Nanobody mutations at a helical site on a Streptomyces cytoplasmic protein

A glutamine stands out on one helix of the target, a cytoplasmic protein from Streptomyces, offering a polar amide beside a stretch of alanine, leucine and valine. The binder is a nanobody of 121 residues. All structures and binding outcomes described here come from computation, and none has been measured.

Target sequence: MAATGLADVKVGDPLVLVTGNRFRGDEPVTVSRIGTKYLYVTLHGHERRERFDRKTGVEEGNVGIRARLMTQPQYDEMKQRESLFMELLAAGINVKHEVRPEVTTDQLRALLAVIKPAA

Starting nanobody: QVQLQESGGGLEQPGGSLRLSCATSGVTGRLIAMGWYRQAPGKQRELVATFLNNGIAVYADFVEGRFTISRDNAKNTVYLQMNGLRPEDTAVYYCHALVSRRGSSGYRMYWGQGTQVTVSS

Co-folded model of the target and the binder:
């Protein structure tokens, strides 16, 4: 059974580590340990020392760019949303960062339909 | 039949203001977005502003804060307040409505007849 969100993950479940690292990209990882507040993951056969918030998946304690754990469905939706924002921007519609959390993926698709009306 | 009724266009001086209105009727699906396009002579139709069904307004970059879109849900009416008008805002302004088809198979776009906005220099 695949977890739908981080709350339901089990040891051995696959996740995606979104690193922000321009040279390595995002990495497939495996849940290695689940604590009360933190998750730990194995990358390339070795458990990482970093710990990730149990609820949010965000790497604990770093300043600057923080890595985040996501389920595959969360990651796929993030990538879809990024593509939609870029397509809208190319059409002269800049969805401002502060409102993006309030716009659903379906609404982004609707905005694109507004820009590219059926011919 | 979905119908969009536009009003409020006209002739204005640079720096002036106009308020456009667009009322919808006959919508049988889910109304997802309402807003405004414009088309100047010899140019392609371009989005001005649209109002999503959750209350979020989205504007084209050229608006630069001069126009404000708003909606009266009780009347199914959207408004475009146009301030700081410029000669380059001269165009036919078309109301649009985006309606979701049943089963989420796609969207259908409806248009009004257009209202002329002219800003003389």
């Amino acid at each position: 059974m695949a977890a739908t969100g981080l709350a339901d993950v089990k040891v051995g479940d696959p996740l995606v580590l979104v690193t922000g690292n321009r040279f390595r990209g995002d990495e497939p990882v495996t849940v290695s340990r689940i604590g009360t507040k933190y998750l730990y993951v194995t990358l390339h056969g070795h458990e990482r020392r970093e710990r990730f918030d149990r609820k949010t998946g965000v790497e604990e304690g770093n300043v600057g760019i923080r890595a985040r754990l996501m389920t595959q469905p969360q990651y796929d939706e993030m990538k879809q949303r990024e593509s939609l924002f870029m397509e809208l921007l190319a059409a002269g519609i800049n969805v401002k960062h502060e409102v993006r959390p309030e716009v659903t993926t379906d609404q982004l698709r609707a905005l694109l339909a507004v820009i590219k009306p059926a011919a | 039949q979905v119908q969009l009724q536009e009003s409020g266009g006209g002739l204005e001086q640079p720096g002036g203001s106009l308020r456009l209105s667009c009322a919808t009727s006959g919508v049988t699906g889910r109304l997802i977005a309402m807003g405004w396009y414009r088309q100047a002579p010899g140019k392609q139709r371009e989005l001005v502003a649209t109002f999503l069904n959750n209350g979020i307004a989205v504007y084209a970059d050229f608006v630069e804060g001069r126009f404000t879109i708003s909606r009266d849900n009780a009347k199914n009416t959207v408004y475009l307040q146009m301030n700081g008008l410029r000669p380059e805002d001269t165009a036919v302004y078309y109301c649009h409505a985006l309606v979701s088809r049943r089963g989420s198979s796609g969207y259908r776009m409806y248009w009004g007849q257009g209202t002329q906005v002219t800003v003389s220099s």

Both chains are numbered sequentially, without an antibody numbering scheme. In the starting model, the binder's CDR2 meets the target glutamine, Q107, along with target E102, V103 and L111. CDR3 lies over target A110, A113 and V114, while framework residues reach target G92, I93 and the helix end. Each mutant is built on and compared with the best design so far, called the template. All mutations are in the binder.

The first mutant combines V58→L and Y59→M in CDR2. V58 rests against target L111, and Y59 only grazes target G92 and I93. The pair is predicted to strengthen binding, and this mutant becomes the template. L58 now meets target V95, while M59 remains as peripheral as the tyrosine. Binder I32 gains contact with target Q107, but binder Y37 loses its hydrogen bonds to the backbone of target V114 and I115, and binder L47 leaves V114. The longer leucine may suit the hydrophobic target loop, although the two mutations are not separated.

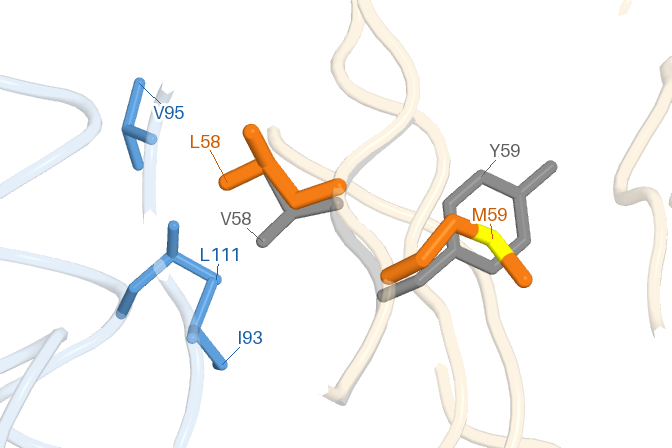
V58→L and Y59→M near target I93, V95 and L111, with old side chains in gray, new ones in orange and target residues in blue. The close-ups each come from a single predicted structure, whose polar contacts are dashed; the discussion ignores those that don't recur across predictions.

N53→Y replaces a CDR2 asparagine that hydrogen-bonds to target Q107. The modelled interface deteriorates sharply. The mutant cannot be placed reliably on the target, so its contacts are unknown. A large aromatic ring probably cannot reproduce the close pairing of one amide with another.

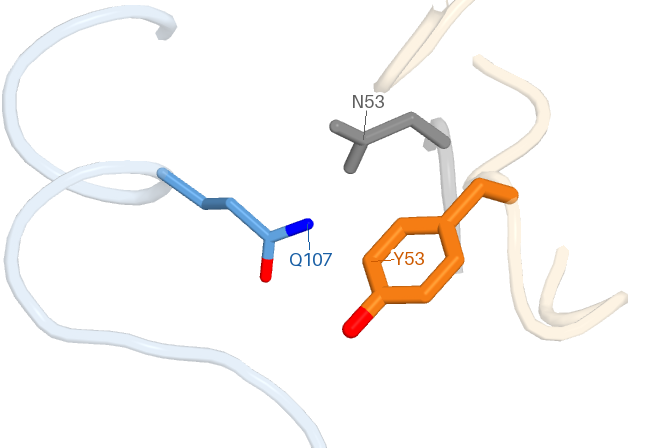
N53→Y beside target Q107.

The next mutant pairs N53→Q with I56→K. N53 bonds to target Q107, and I56 lies against target E102. Together the mutations are predicted to weaken binding greatly, and no dependable binding geometry emerges. Glutamine keeps the amide but may hold it too far out, and the possible attraction between lysine and E102 does not rescue the pair. Either mutation could be responsible.

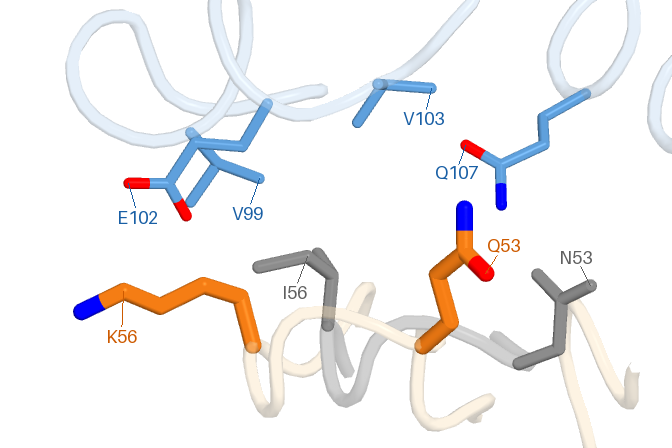
I56→K and N53→Q with target V99, E102, V103 and Q107.

In CDR1, I32→V shortens a side chain that leans on target Q107. This is predicted to be harmful, and the position of the nanobody becomes uncertain. Valine lacks just one carbon of isoleucine, which suggests that the extra reach matters for covering the glutamine.

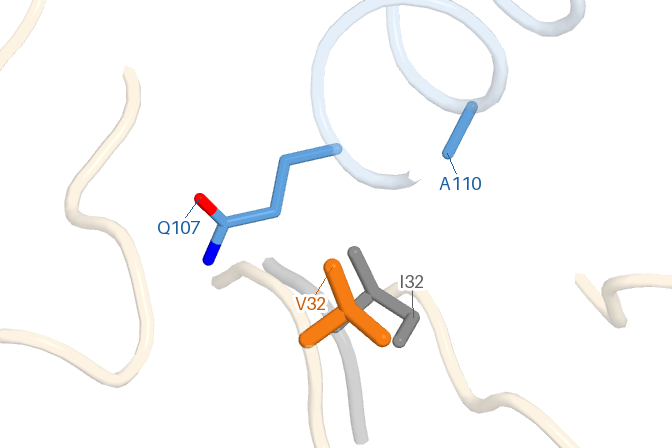
I32→V near target Q107 and A110.

Y107→N alters the CDR3 tyrosine that covers target A110. The change is predicted to destabilize the complex, for which no trustworthy arrangement is found. Alanine leaves the helix surface accessible to a broad ring, and a small polar asparagine would probably cover it poorly.

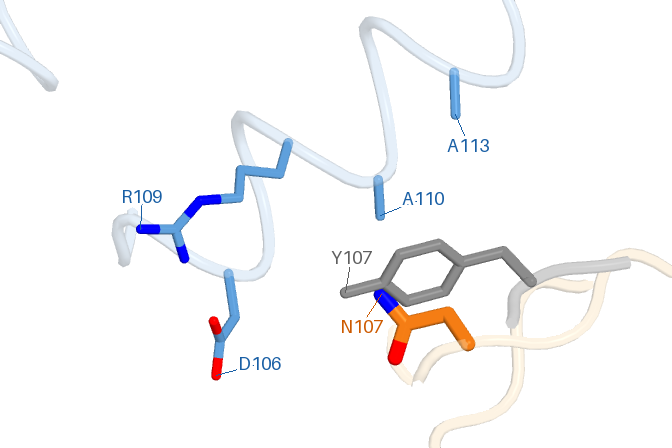
Y107→N with target D106, R109, A110 and A113.

L58→V restores the starting residue and is accompanied by R108→K in CDR3. L58 touches target V95, whereas binder R108 has no persistent partner on the target. The modelled interface deteriorates, leaving the new contacts unresolved. This agrees with a need for leucine's length at position 58, but an indirect effect of the lysine on CDR3 cannot be excluded.

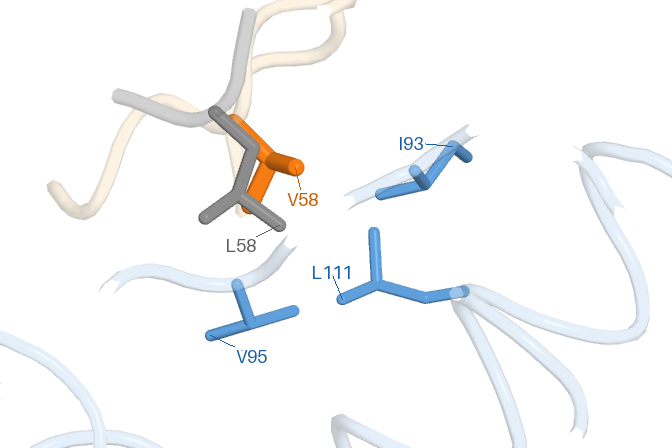
L58→V near target I93, V95 and L111.

Two CDR1 mutations, I32→F and M34→Q, are tested together. I32 contacts target Q107, and M34 makes no lasting contact with the target. Predicted binding weakens, and the mutant has no well-defined placement. Phenylalanine may be too bulky where valine seemed too short. Alternatively, glutamine may disturb the nanobody itself, since position 34 usually points into the core of the fold.

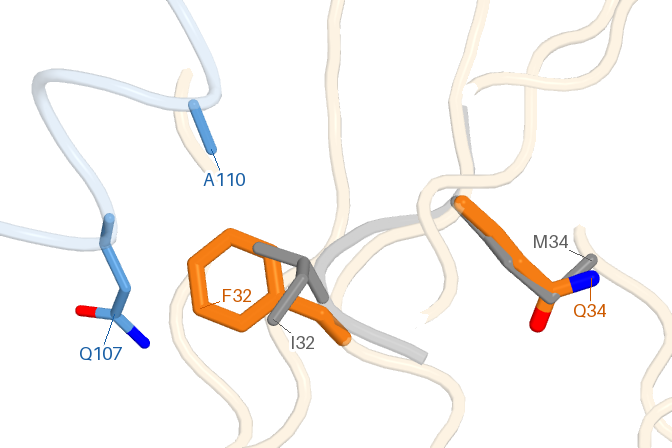
I32→F and M34→Q near target Q107 and A110.

N54→D changes a CDR2 residue that hydrogen-bonds to both target Q107 and the backbone of target E102. The mutation is predicted to weaken binding, and the model does not settle on a reliable complex. Aspartate has nearly the shape of asparagine, but it cannot donate a hydrogen bond and brings a negative charge close to E102. The neutral amide therefore seems to be what this spot needs.

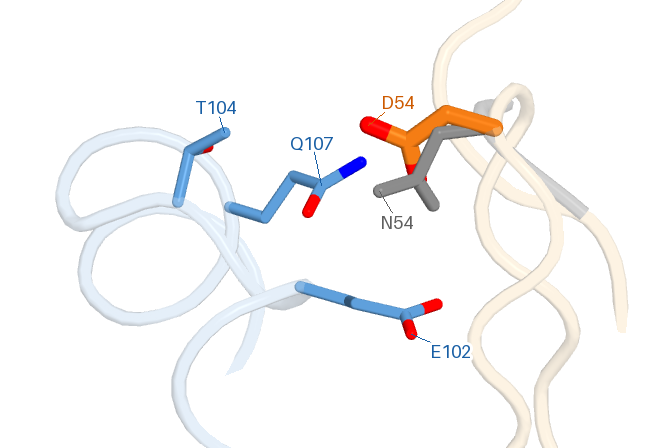
N54→D, laid onto the template's pose, with target E102, T104 and Q107.

I56→N exchanges the isoleucine lying against target E102 for a polar residue of similar size. This single change is predicted to destabilize the complex severely, and its contacts cannot be read with confidence. Although glutamate ends in a charge, its stem is nonpolar, and target V99 and V103 are nearby. An aliphatic side chain probably fits these surroundings better than an amide.

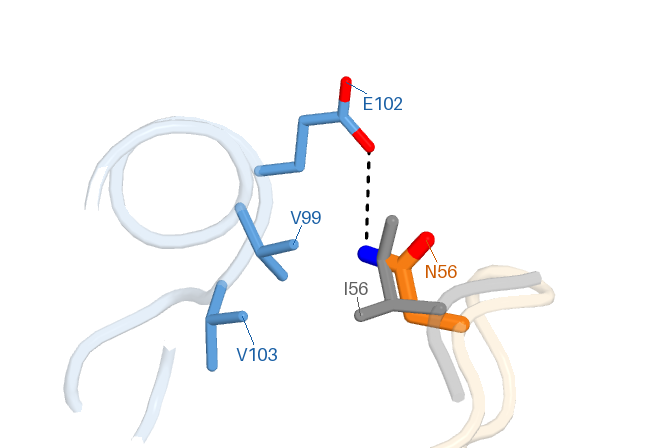
I56→N among target V99, E102 and V103.

T50→L alters a CDR2 threonine that only brushes target L111. The modelled interface improves, and the mutant is adopted as the template. L50 sits firmly against L111. In addition, binder L58 reaches target I93 and binder Y107 reaches target A113, while binder D61 loses some packing against target G92. Leucine likely fills hydrophobic space that the shorter, partly polar threonine leaves open.

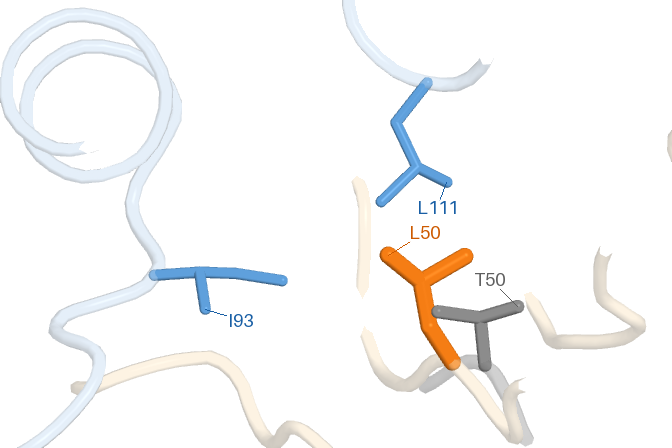
T50→L beside target I93 and L111.

L98→I and M109→V are introduced together in CDR3. L98 spans target A110, L111 and V114, and M109 touches target V114. The combination is predicted to stabilize the complex and is carried forward as the template. I98 keeps the partners of the leucine, and V109 contacts target A113 as well as V114, while binder Y107 gives up A113. Binder Y37 regains a hydrogen bond to the V114 backbone, and both it and binder H96 now press against that valine. Compact, beta-branched side chains may let the helix sit closer, though neither mutation can be credited alone.

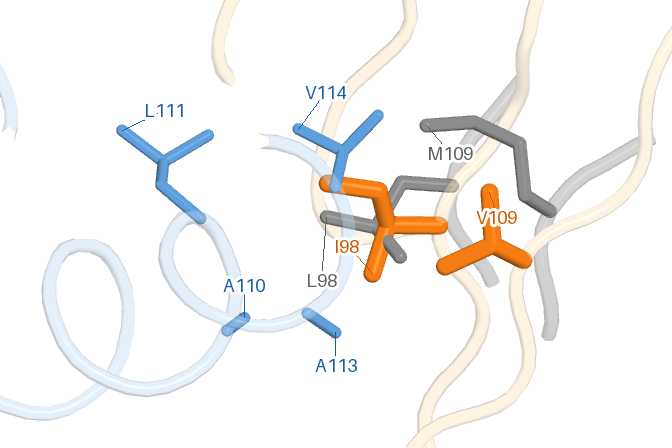
L98→I and M109→V against target A110, L111, A113 and V114.

Another mutant carries L50→M and I56→T. In the template, L50 bridges target I93 and L111, and I56 rests on target E102. The pair is predicted to be very harmful, and no convincing docked structure results. Threonine reduces the nonpolar surface at position 56, as asparagine does, which could be enough to explain the loss. Whether methionine is tolerated at position 50 remains open.

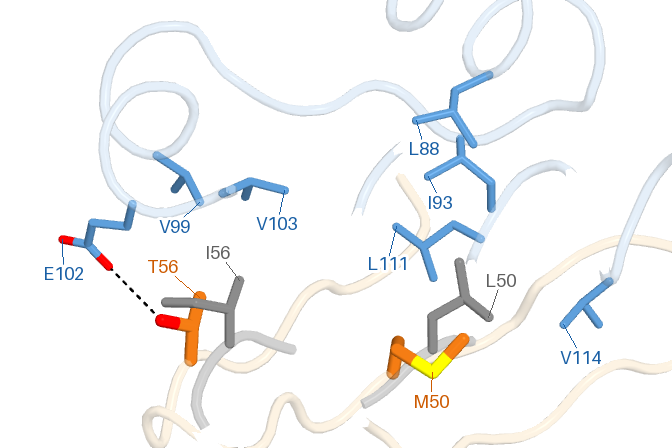
L50→M and I56→T with target L88, I93, V99, E102, V103, L111 and V114.

N53→Y and N54→Y replace the neighbouring asparagines that bond to target Q107 and, in the case of N54, to the target E102 backbone. Predicted binding weakens drastically, with no secure orientation for the nanobody. The rings probably crowd out the amide network. However, N53→Y alone already gives a large predicted loss on an earlier template, so little is learned about tyrosine at position 54.

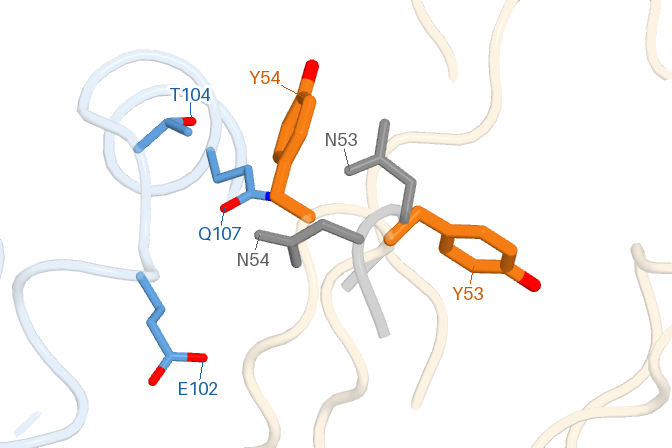
N54→Y and N53→Y, laid onto the template's pose, with target E102, T104 and Q107.

I56→Y is combined with V109→S. I56 contacts target E102, and binder V109 covers target A113 and V114. The modelled interface deteriorates substantially, and the new side chains cannot be located with any certainty. Tyrosine may be too large for the space that isoleucine occupies, and serine would offer little to a hydrophobic helix face. Their separate effects are unknown.

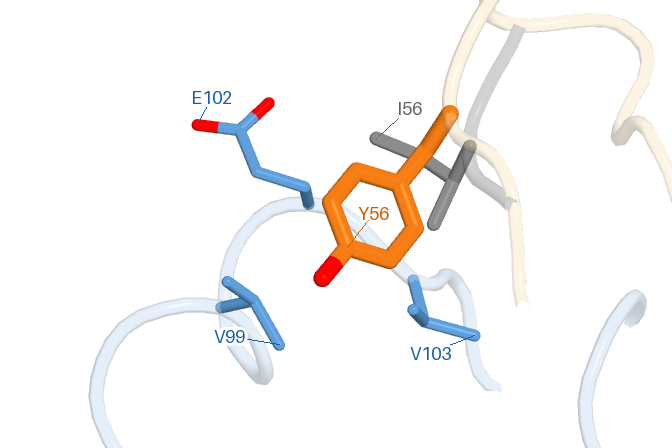
I56→Y near target V99, E102 and V103.

V109→S is also tested with N54→G. Here the original residues provide packing on target A113 and V114 and hydrogen bonds to target Q107 and the E102 backbone, respectively. These mutations are predicted to destabilize the complex strongly, and the binding mode is left undetermined. Glycine removes the bonding side chain altogether, while serine reduces nonpolar coverage. Because serine appears only alongside other suspect changes, its own cost is unclear.

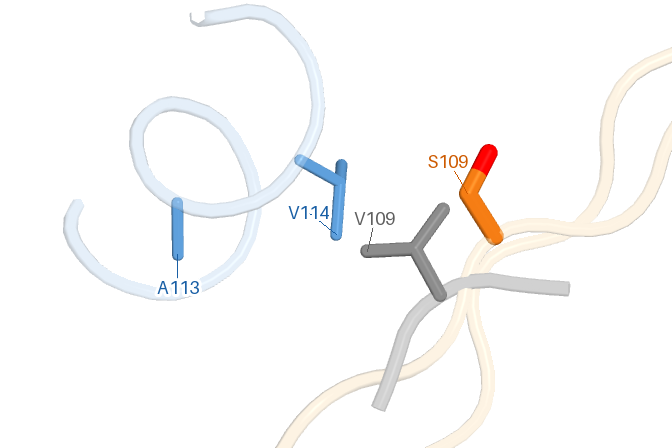
V109→S beside target A113 and V114.

L50→R and N54→T change the leucine on target I93 and L111 and the asparagine bonded to target Q107 and the E102 backbone. The mutant is predicted to weaken binding by a wide margin and yields no credible model of the contacts. Arginine would likely bury a charge among hydrophobic residues, and threonine may be too short to replace the amide. Either could account for the result.

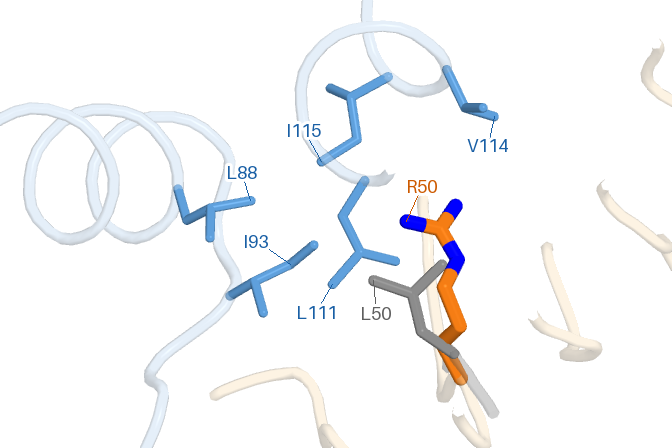
L50→R with target L88, I93, L111, V114 and I115.

The best design overall is the template carrying T50→L, V58→L, Y59→M, L98→I and M109→V. It is predicted to bind far more strongly than the starting nanobody, although confidence in its modelled interface is only moderate.

Final nanobody: QVQLQESGGGLEQPGGSLRLSCATSGVTGRLIAMGWYRQAPGKQRELVALFLNNGIALMADFVEGRFTISRDNAKNTVYLQMNGLRPEDTAVYYCHAIVSRRGSSGYRVYWGQGTQVTVSS

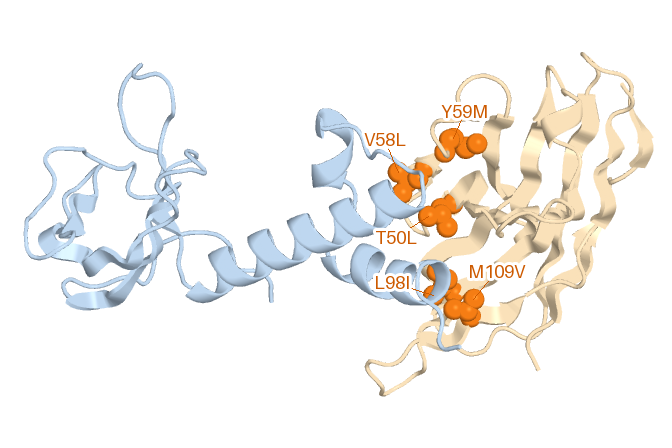
The whole final complex, with the target in pale blue, the binder in pale orange and side chains that differ from the start as orange spheres.

The predictions favor a binder that pairs short amides with the polar part of this site and fitted aliphatic side chains with the rest. Target Q107 and the E102 backbone are best served by asparagines at binder positions 53 and 54, flanked by isoleucines at 32 and 56. Target I93, V95 and L111 favor leucines at binder positions 50 and 58, with the clearest evidence at 50. The helix face from target A110 to V114 suits binder I98 and V109, supported as a pair, and the ring of binder Y107. Binder Y37, L47, L52, D61, H96 and W111 also contact the target in the model but are not tested.

The changes to avoid on the evidence of single mutants are an aromatic ring at binder position 53, a negative charge at 54, a shorter side chain at 32, and a small polar residue at 56 or 107. Paired mutants suggest, less firmly, that the predictions also disfavor a charge at binder position 50, extra bulk at 32 or 56, and loss of nonpolar surface at 58 or 109.